# Side-chain edits in a minibinder for the flagellar secretion chaperone FliS

The site on FliS from Thermodesulfobacteriales poses a mixed chemical problem. Its helices present leucine, isoleucine and aromatic side chains among charged and amide groups, so a partner must cover nonpolar surface without stranding polar atoms. The binder is a 67-residue protein with three helices. All structures and outcomes here are computed, not measured.

Target sequence: MALATYKQVETTTFTDKGWILLKLYEGLLESVRMATKAILAGNMAEKGRHLTKAIAIVGELNAALDRNLQEELVANLEGLYLFIQQELTWANLKNEVSHLKNVEKVLNILYEAWKEAVKQERKAEKENE

Starting binder sequence: MSEEERRRLRESLRKLQETFDEFMKEFSKGENGEALVEAHLRHALQLLDLAKKHPAVMAEIAERMLS

The predicted pose of the binder on its target:
């Protein structure tokens, strides 16, 4: 265990980066929920605003994937992000909240998966301090 | 705007067009049926199970995404 590597871990740990990813998911989930409310209220301007934000966040998540890393797992994530993009687009075109409910279900599961990874890595980091 | 900035903008727009074209192929297959929705839910649940069993794998992916 090199001291230089240890110092870099202290300043830029997975726990610090991991909460950024969780905040992106929280923002994405909020945008989906707000789009749902906007559709139910007949507010197309708010729906468009929130769906545009949601689509942008999902695009950033998909673009950030390193497709050469853990090929099967990353491919599964890519497929889930494509599914989410499709459902968001159908919701926007049809003004149907059922598509947004599908998105929320998948996003909640993914959010929990990332939360579990952050939680376990934070525990491991504290045990090594 | 510099020549390199123009080149990067053109490349970004090309990637957006390619991504959009690929998305439209999947989209043109119609709305997702109940079975396809359930399949994606199962895949998401498998990922959650993996995160519980092998959190370091998920952390490596997140680290690369945030680099």
């Amino acid at each position: 265990m090199a001291l230089a590597t240890y110092k870099q871990v202290e300043t830029t740990t997975f726990t610090d980066k991991g909460w950024i990813l969780l905040k992106l998911y929280e923002g994405l989930l909020e945008s989906v929920r707000m789009a749902t409310k906007a559709i139910l209220a007949g507010n197309m301007a708010e729906k468009g605003r929130h769906l545009t934000k949601a689509i942008a966040i999902v695009g950033e998540l998909n673009a950030a994937l390193d497709r050469n890393l853990q090929e099967e797992l990353v491919a599964n994530l890519e497929g889930l992000y494509l599914f989410i993009q499709q459902e968001l687009t159908w919701a926007n075109l049809k003004n149907e909240v059922s598509h947004l409910k599908n998105v929320e279900k998948v996003l909640n599961i993914l959010y929990e998966a990332w939360k579990e990874a952050v939680k376990q890595e934070r525990k491991a980091e504290k045990e090594n301090e | 705007m510099s020549e390199e900035e123009r080149r990067r903008l053109r490349e970004s727009l090309r990637k957006l067009q390619e991504t959009f074209d690929e998305f439209m192929k999947e989209f043109s297959k119609g709305e997702n049926g109940e079975a396809l929705v359930e399949a994606h839910l199962r895949h998401a649940l498998q990922l959650l199970d993996l995160a519980k069993k092998h959190p370091a794998v998920m952390a490596e992916i997140a680290e690369r995404m945030l680099s």

Each round edits the best design so far and is compared with it, and edits are carried forward only where stated. Edited residues belong to the binder, and the residues they contact belong to FliS.

1. The first round puts tyrosine in place of Phe27, phenylalanine in place of Leu41, arginine in place of Pro55 and leucine in place of Ile61. Phe27 has no steady contact, Leu41 meets FliS Lys105 and Val106, Pro55 meets Gln120, and Ile61 lies against Gln70, Leu73, Val74 and Trp114. With these edits in place, predicted binding is much weaker than for the starting design. No reliable complex emerges, so the responsible edit cannot be identified.

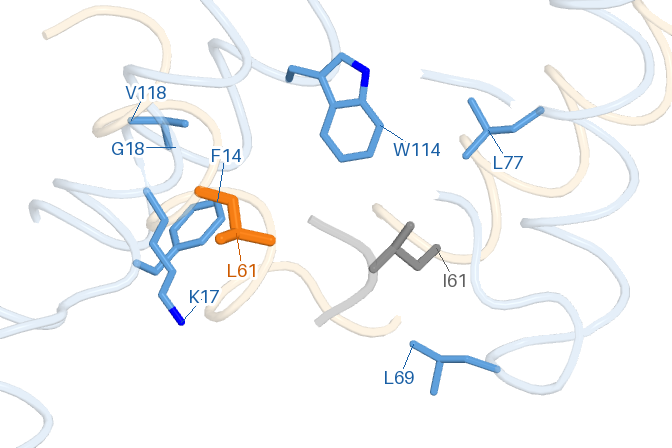
Leucine in place of Ile61, laid onto the earlier pose near FliS Leu69, Leu77 and Trp114, with the old side chain gray, the new one orange and target residues blue. Each close-up shows one of several predicted models, with close polar atoms joined by dashes; the text goes by what most predictions agree on, which may be fewer bonds.

2. Isoleucine goes in place of His40, which rests in helix 2 against FliS Leu80 and Phe83. This variant is predicted to be a stronger binder and becomes the best design so far. Ile40 keeps the Phe83 contact, while helix 1 gains contacts with FliS Ala75 and Leu80 and a backbone hydrogen bond to Asn76. A branched hydrocarbon probably suits this nonpolar patch better than a polar imidazole does.

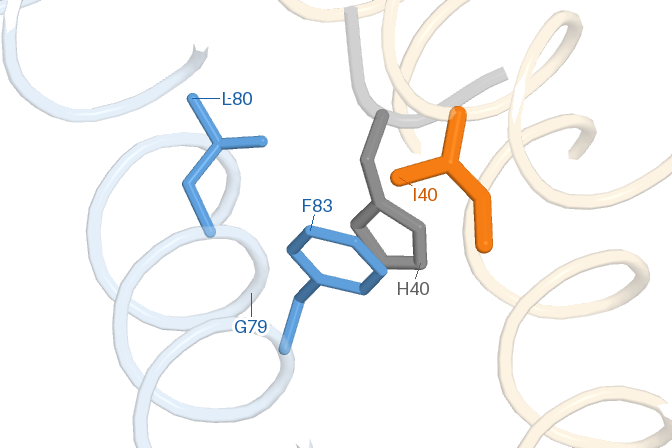
Isoleucine in place of His40, with FliS Gly79, Leu80 and Phe83.

3. Leucine goes in place of Gly30, a loop residue grazing FliS Trp90, and phenylalanine in place of Leu45, which meets Ile109. Following these edits, the binder is expected to bind far less tightly. Phe45 still meets Ile109, Leu30 finds no steady partner, and helix 1 loses contacts with FliS Asn76, Leu80 and Phe83. Either a stiffer loop or the bulkier ring could be displacing that helix.

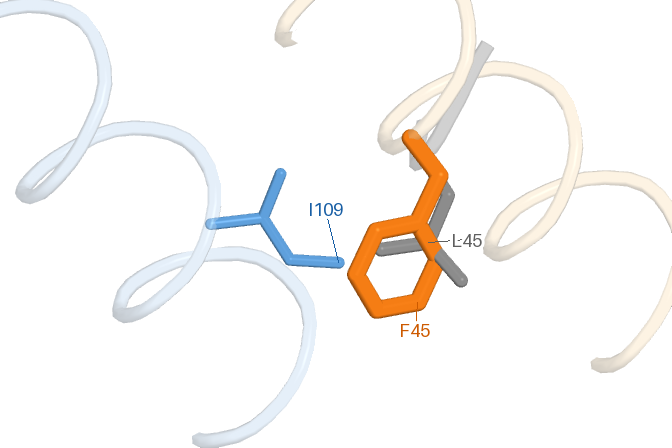
Phenylalanine in place of Leu45, with FliS Ile109.

4. Methionine goes in place of Arg10, which lies in helix 1 against FliS Glu72. In this variant, predicted recognition of the target is poorer. Met10 still touches Glu72, but binder Met58 loses FliS Leu73. Removing a positive charge beside the glutamate is a plausible cause, although Arg10 forms no salt bridge with it.

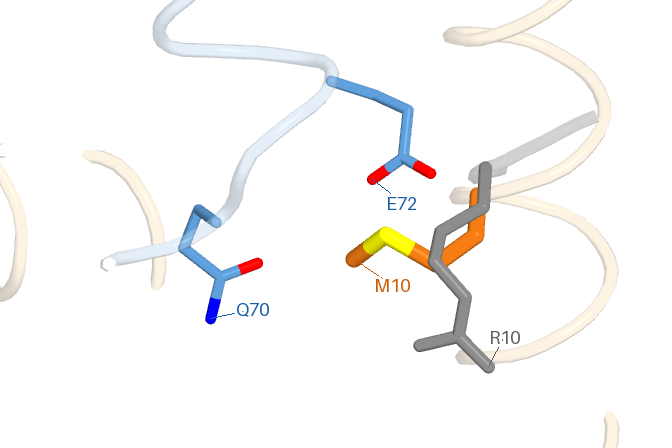
Methionine in place of Arg10, with FliS Gln70 and Glu72.

5. This round puts glutamate in place of Leu16, histidine in place of Ser28, threonine in place of Ala59 and methionine in place of Arg64. Leu16 and Ser28 graze FliS Asn76 and Trp90, respectively; Ala59 meets Phe14 and Glu121; Arg64 touches Leu69 and forms a salt bridge with Asp66. Per the model, these edits probably lower affinity sharply. Glu16 and Thr59 keep the old contacts and His28 has none, while Met64 only brushes FliS Ala64 and Val74. The salt bridge disappears, as does binder Glu60's hydrogen bond to FliS Gln70, suggesting a weakened hold on this target loop.

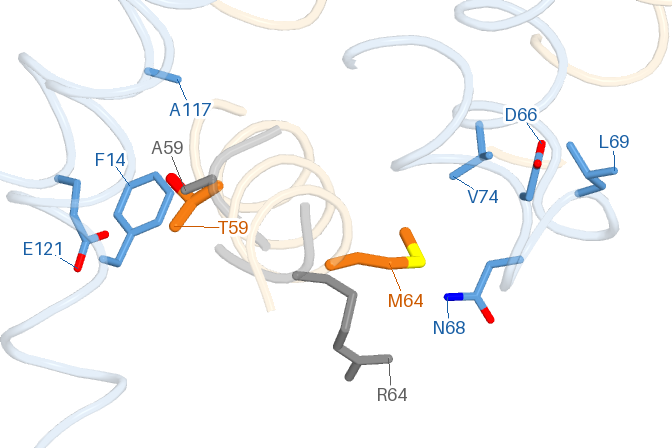
Methionine in place of Arg64 and threonine in place of Ala59, with FliS Phe14, Asp66, Leu69 and Glu121.

6. The edits are phenylalanine in place of Leu48, threonine in place of Lys52, and glycine in place of both Ala56 and Arg64. Leu48 covers FliS Ile109, Glu112 and Ala113, and Ala56 grazes Glu121; Lys52 and Arg64 form salt bridges with Glu112 and Asp66, respectively. Predicted binding after these edits is much weaker. Phe48 keeps Ile109 and Ala113, Thr52 meets Ala113, and the glycines make only glancing contact. Both salt bridges are gone and glycine tends to destabilize helices, so several effects may contribute.

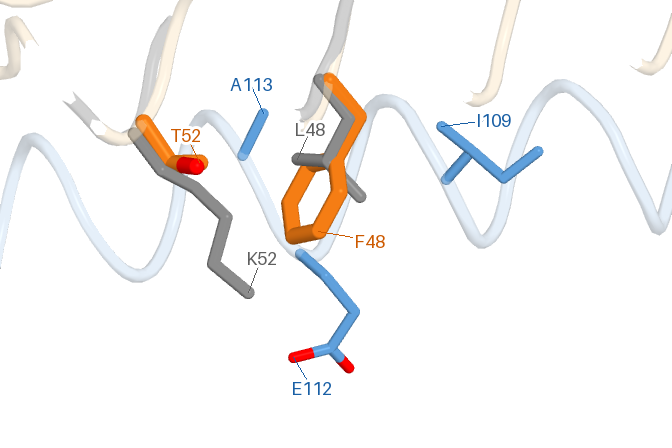
Phenylalanine in place of Leu48 and threonine in place of Lys52, with FliS Ile109, Glu112 and Ala113.

7. This round puts glutamine in place of Glu60, isoleucine in place of Leu66, and asparagine in place of both Ile61 and Ser67. Glu60 touches FliS Leu69 and hydrogen-bonds to Gln70; Ile61 sits among Gln70, Leu73, Val74, Leu77 and Trp114; Leu66 meets Lys17 and Leu21; Ser67 has no steady partner. With these edits in place, modelled binding is far weaker than for the best design so far. Gln60 and Asn61 hydrogen-bond to Gln70, and Asn67 to Lys17, but Asn61 gives up Val74, Leu77 and Trp114, and Ile66 loses Leu21. The new hydrogen bonds apparently cannot repay the lost nonpolar packing.

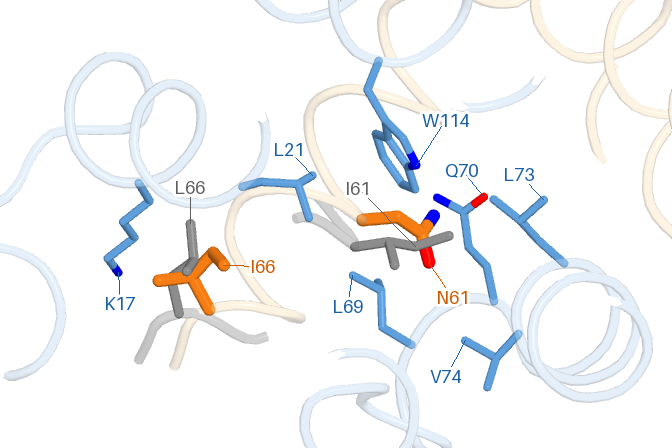
Asparagine in place of Ile61 and isoleucine in place of Leu66, with FliS Lys17, Leu21, Gln70, Leu73 and Trp114.

8. Methionine goes in place of Phe20, which lies over FliS Gly79 and Leu80, and isoleucine in place of Glu60, the partner of Leu69 and Gln70. Set against the best design so far, this variant is a weaker binder in the prediction. Met20 shifts to Asn76, and Ile60 turns to Thr5, Tyr6 and Val9 near the FliS N-terminus. Losing the aromatic ring, the Gln70 hydrogen bond or both may account for the decline.

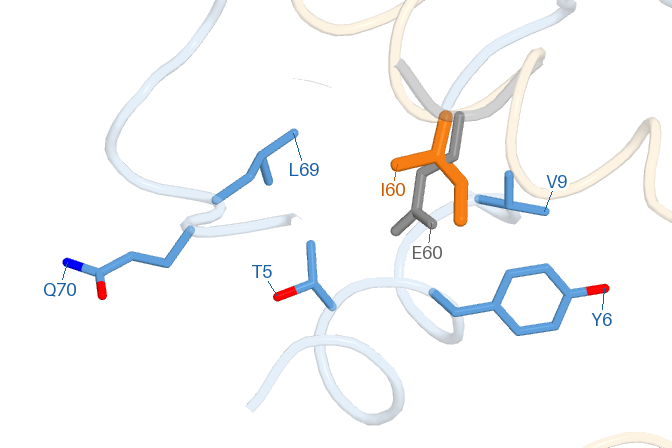
Isoleucine in place of Glu60, with FliS Thr5, Tyr6, Val9, Leu69 and Gln70.

9. Phenylalanine goes in place of Met65, which nestles in helix 3 against FliS Leu61, Ala64, Leu65 and Trp114. Following this edit, the binder is predicted to hold the target far less tightly. Phe65 reaches Ile20, Leu21 and Leu24 but leaves Leu65 and Trp114. The pocket probably suits a flexible chain better than a rigid ring, even though the ring finds new nonpolar neighbours.

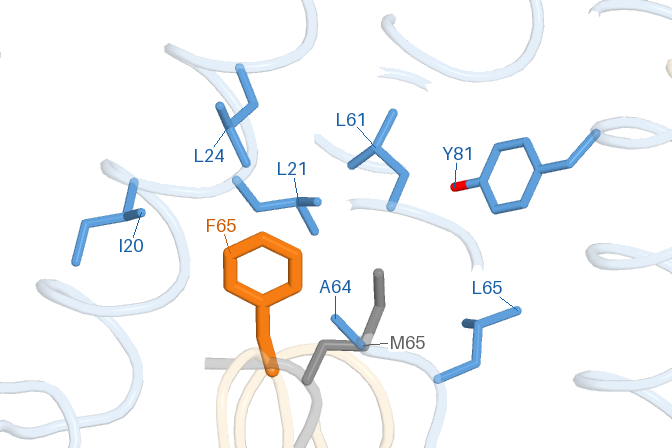
Phenylalanine in place of Met65, with FliS Ile20, Leu21, Leu24, Leu61, Ala64 and Leu65.

10. Methionine goes in place of Gln17, which touches FliS Ala75, and leucine in place of Ile40, which touches Phe83. In this variant, computed recognition of the target is much poorer. The binder has no dependable placement, so contacts offer no explanation. Leucine branches differently from isoleucine, which might matter, but the edit at position 17 could equally be responsible.

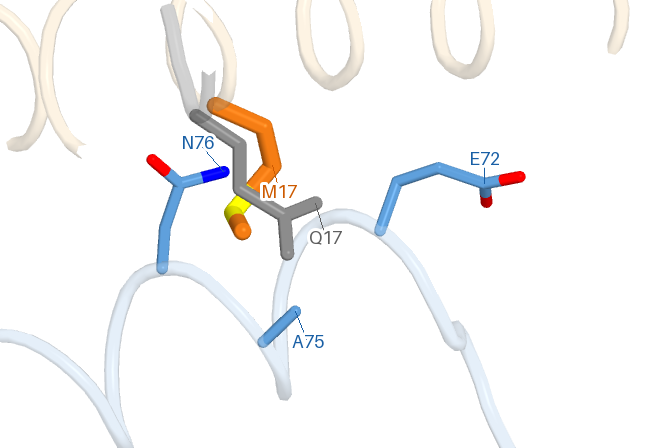
Methionine in place of Gln17, laid onto the earlier pose with FliS Glu72, Ala75 and Asn76.

11. Tyrosine goes in place of Arg10, beside FliS Glu72, and valine in place of Ile61, in the cluster around Leu73 and Trp114. Per the model, the pair probably lowers affinity. Tyr10 hydrogen-bonds to Gln70, while Val61 keeps Gln70, Val74 and Trp114 but no longer reaches Leu73 or Leu77. The shorter side chain may underfill the cluster, and the charge at position 10 is lost as in round 4.

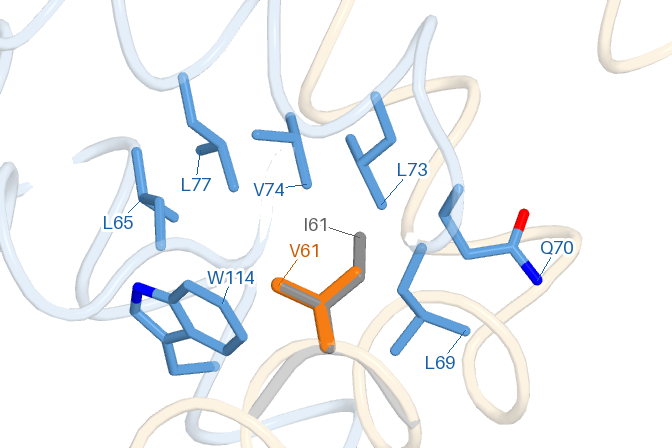
Valine in place of Ile61, with FliS Gln70, Leu73, Val74, Leu77 and Trp114.

12. Glutamate goes in place of Leu47, which rests in helix 2 on FliS Leu73 and Asn76. Predicted binding after this edit is far weaker, and no well-defined complex is obtained. The likely cause is the cost of burying a carboxylate against a leucine with no positive partner.

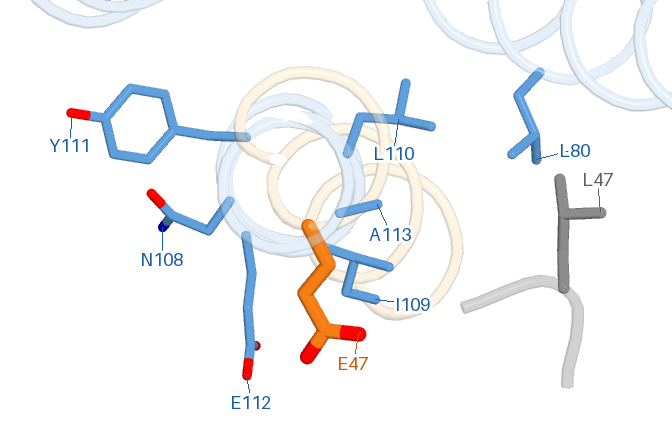
Glutamate in place of Leu47, laid onto the earlier pose with FliS Leu80, Ile109, Leu110 and Ala113.

13. This round puts glutamine in place of both Met24 and Phe27, leucine in place of Ala62 and glutamate in place of Leu66. Met24 meets FliS Leu82 and Phe83; Phe27 now spans Phe83, Gln86, Glu87 and Trp90; Ala62 meets Phe14 and Trp114; Leu66 meets Lys17 and Leu21. With these edits in place, binding is predicted to be much weaker. The glutamines lose nearly all contact, Leu62 leaves Trp114 for Lys17, Gly18 and Leu21, and Glu66 makes only a backbone hydrogen bond to FliS Ala64. Lost nonpolar cover and crowding at position 62 are both plausible causes.

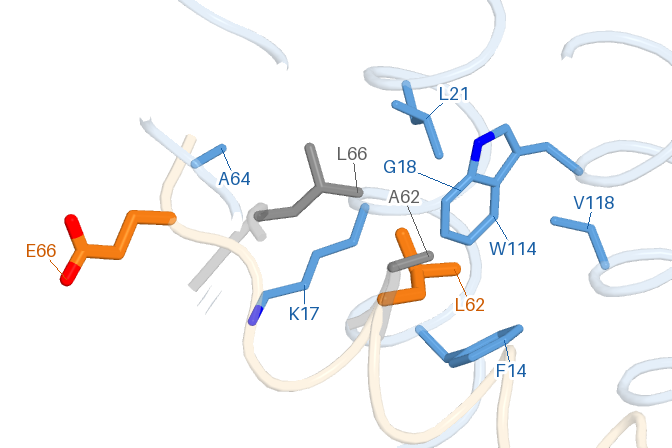
Leucine in place of Ala62 and glutamate in place of Leu66, with FliS Phe14, Lys17, Leu21, Ala64 and Trp114.

14. Phenylalanine goes in place of Arg14, which forms a salt bridge with FliS Glu72, and tyrosine in place of Phe20, which covers Gly79 and Leu80. This variant is predicted to be a much stronger binder and becomes the best design so far. Binder Phe14 has no steady target contact, and Tyr20 lies against Asn76. Along helix 1, Leu13 loses its hold while Leu16 gains FliS Asn76 and Phe23 gains FliS Gly79 and Phe83. The benefit may come from this reseating of the helix, though neither edit is tested alone.

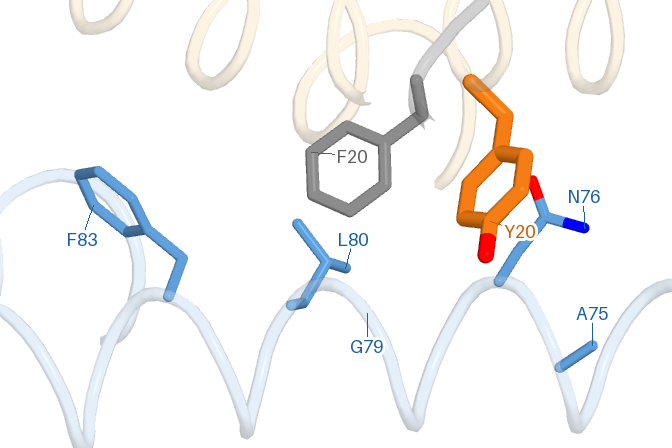
Tyrosine in place of Phe20, with FliS Asn76, Gly79, Leu80 and Phe83.

15. The edits are tryptophan in place of Ala44, phenylalanine in place of Ala51, leucine in place of Glu63 and tyrosine in place of Ser67. The alanines face FliS Ile109 and Ala113, respectively, Glu63 touches Phe14, and Ser67 makes a backbone hydrogen bond to Lys7. Following these edits, the binder is expected to bind far less tightly, and its position on FliS becomes uncertain. Large rings may simply not fit where alanines let the helices approach closely.

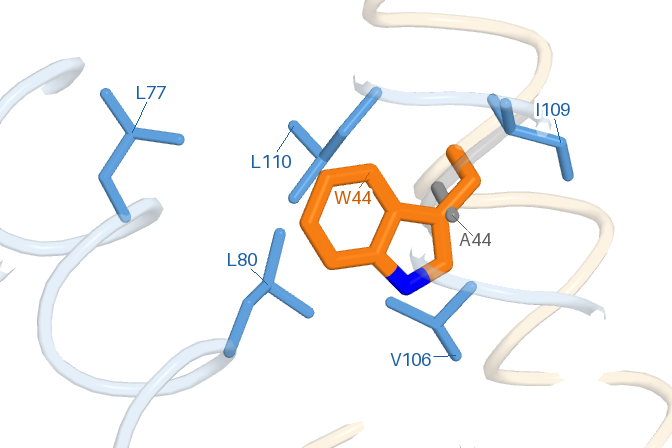
Tryptophan in place of Ala44, with FliS Leu77, Leu80, Val106, Ile109 and Leu110.

16. This round puts serine in place of Tyr20, glutamine in place of Val37, methionine in place of Leu41 and valine in place of Met58. The first three old residues touch FliS Asn76, Asn102 and Lys105, respectively, and Met58 meets Leu73 and Trp114. In this variant, modelled recognition is much poorer. Ser20 and Gln37 hydrogen-bond to their asparagines, Met41 adds Ile109, and Val58 exchanges Leu73 for Ala117. As in round 7, added hydrogen bonds seem not to offset the loss of larger packing groups.

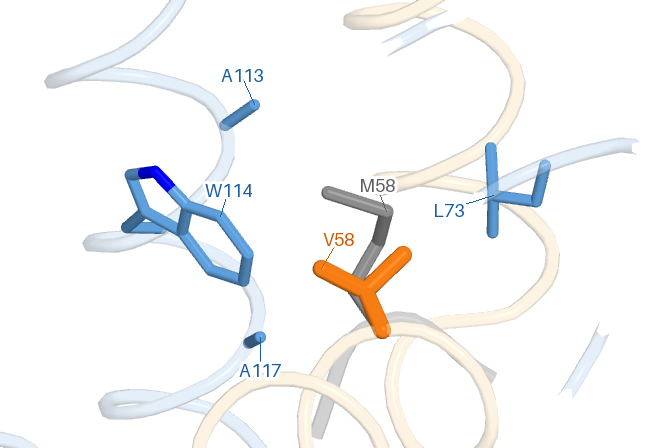
Valine in place of Met58, with FliS Leu73, Ala113, Trp114 and Ala117.

17. The edits are tyrosine in place of Leu13, alanine in place of Leu36, valine in place of Ile40 and glycine in place of Ala62. Leu13 grazes FliS Glu72, Leu36 meets Phe83, Ile40 now touches Leu80, Phe83 and Val106, and Ala62 meets Trp114. Per the model, these edits probably boost affinity, and all are kept. Tyr13 hydrogen-bonds to Gln70, Val40 retains Phe83 and Val106, Ala36 loses contact, and Gly62 only brushes its neighbours. Binder Phe23 gains FliS Leu80, and binder Asn32 gains FliS Phe83 and Glu87. The smaller side chains may let these residues settle closer, but individual contributions are unresolved.

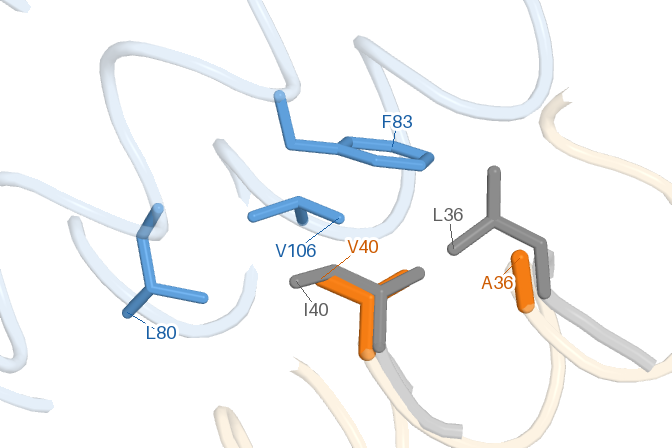
Valine in place of Ile40 and alanine in place of Leu36, with FliS Leu80, Phe83 and Val106.

The best design overall is that of round 17. It carries Tyr13, Phe14, Tyr20, Ala36, Val40 and Gly62, has a confidently modelled interface, and is predicted to bind much more strongly than the starting design.

Final binder sequence: MSEEERRRLRESYFKLQETYDEFMKEFSKGENGEAAVEAVLRHALQLLDLAKKHPAVMAEIGERMLS

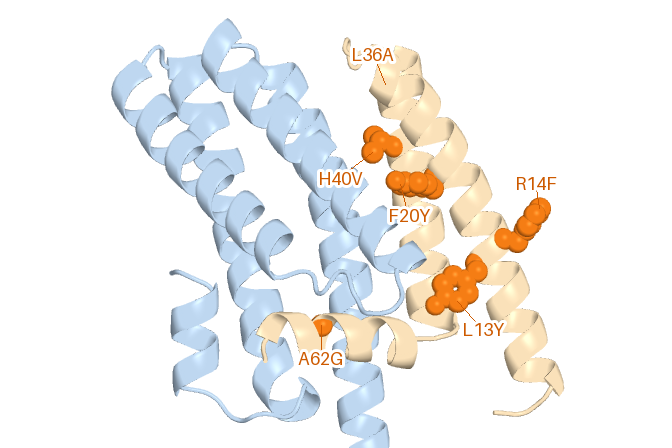
The final complex, with FliS pale blue, the binder pale orange and side chains that differ from the start as orange spheres.

The predictions favor a closely fitted nonpolar surface across all three binder helices. In helix 1, aromatic residues at 20, 23 and 27 cover FliS from Asn76 to Gln86. Helix 2 presents a small, β-branched residue at 40 to FliS Phe83, leucine at 47 to FliS Leu73 and Leu77, and leucines at 45 and 48 with alanines at 44 and 51 to FliS Ile109 and Ala113. In helix 3, Met58, Ile61 and the flexible Met65 surround FliS Trp114, with a small residue at 62.

At the edges, the favored designs keep binder Arg10, pair Arg64 with FliS Asp66, and offer Glu60 and Tyr13 to FliS Gln70, although the Arg14 salt bridge proves dispensable. The clearest things to avoid, each shown by a single edit, are glutamate at 47, phenylalanine at 65 and, less severely, methionine at 10. With less certainty, because those edits come in groups, the predictions also disfavor large rings on the close-packed face of helix 2 and the exchange of nonpolar packing for hydrogen bonds.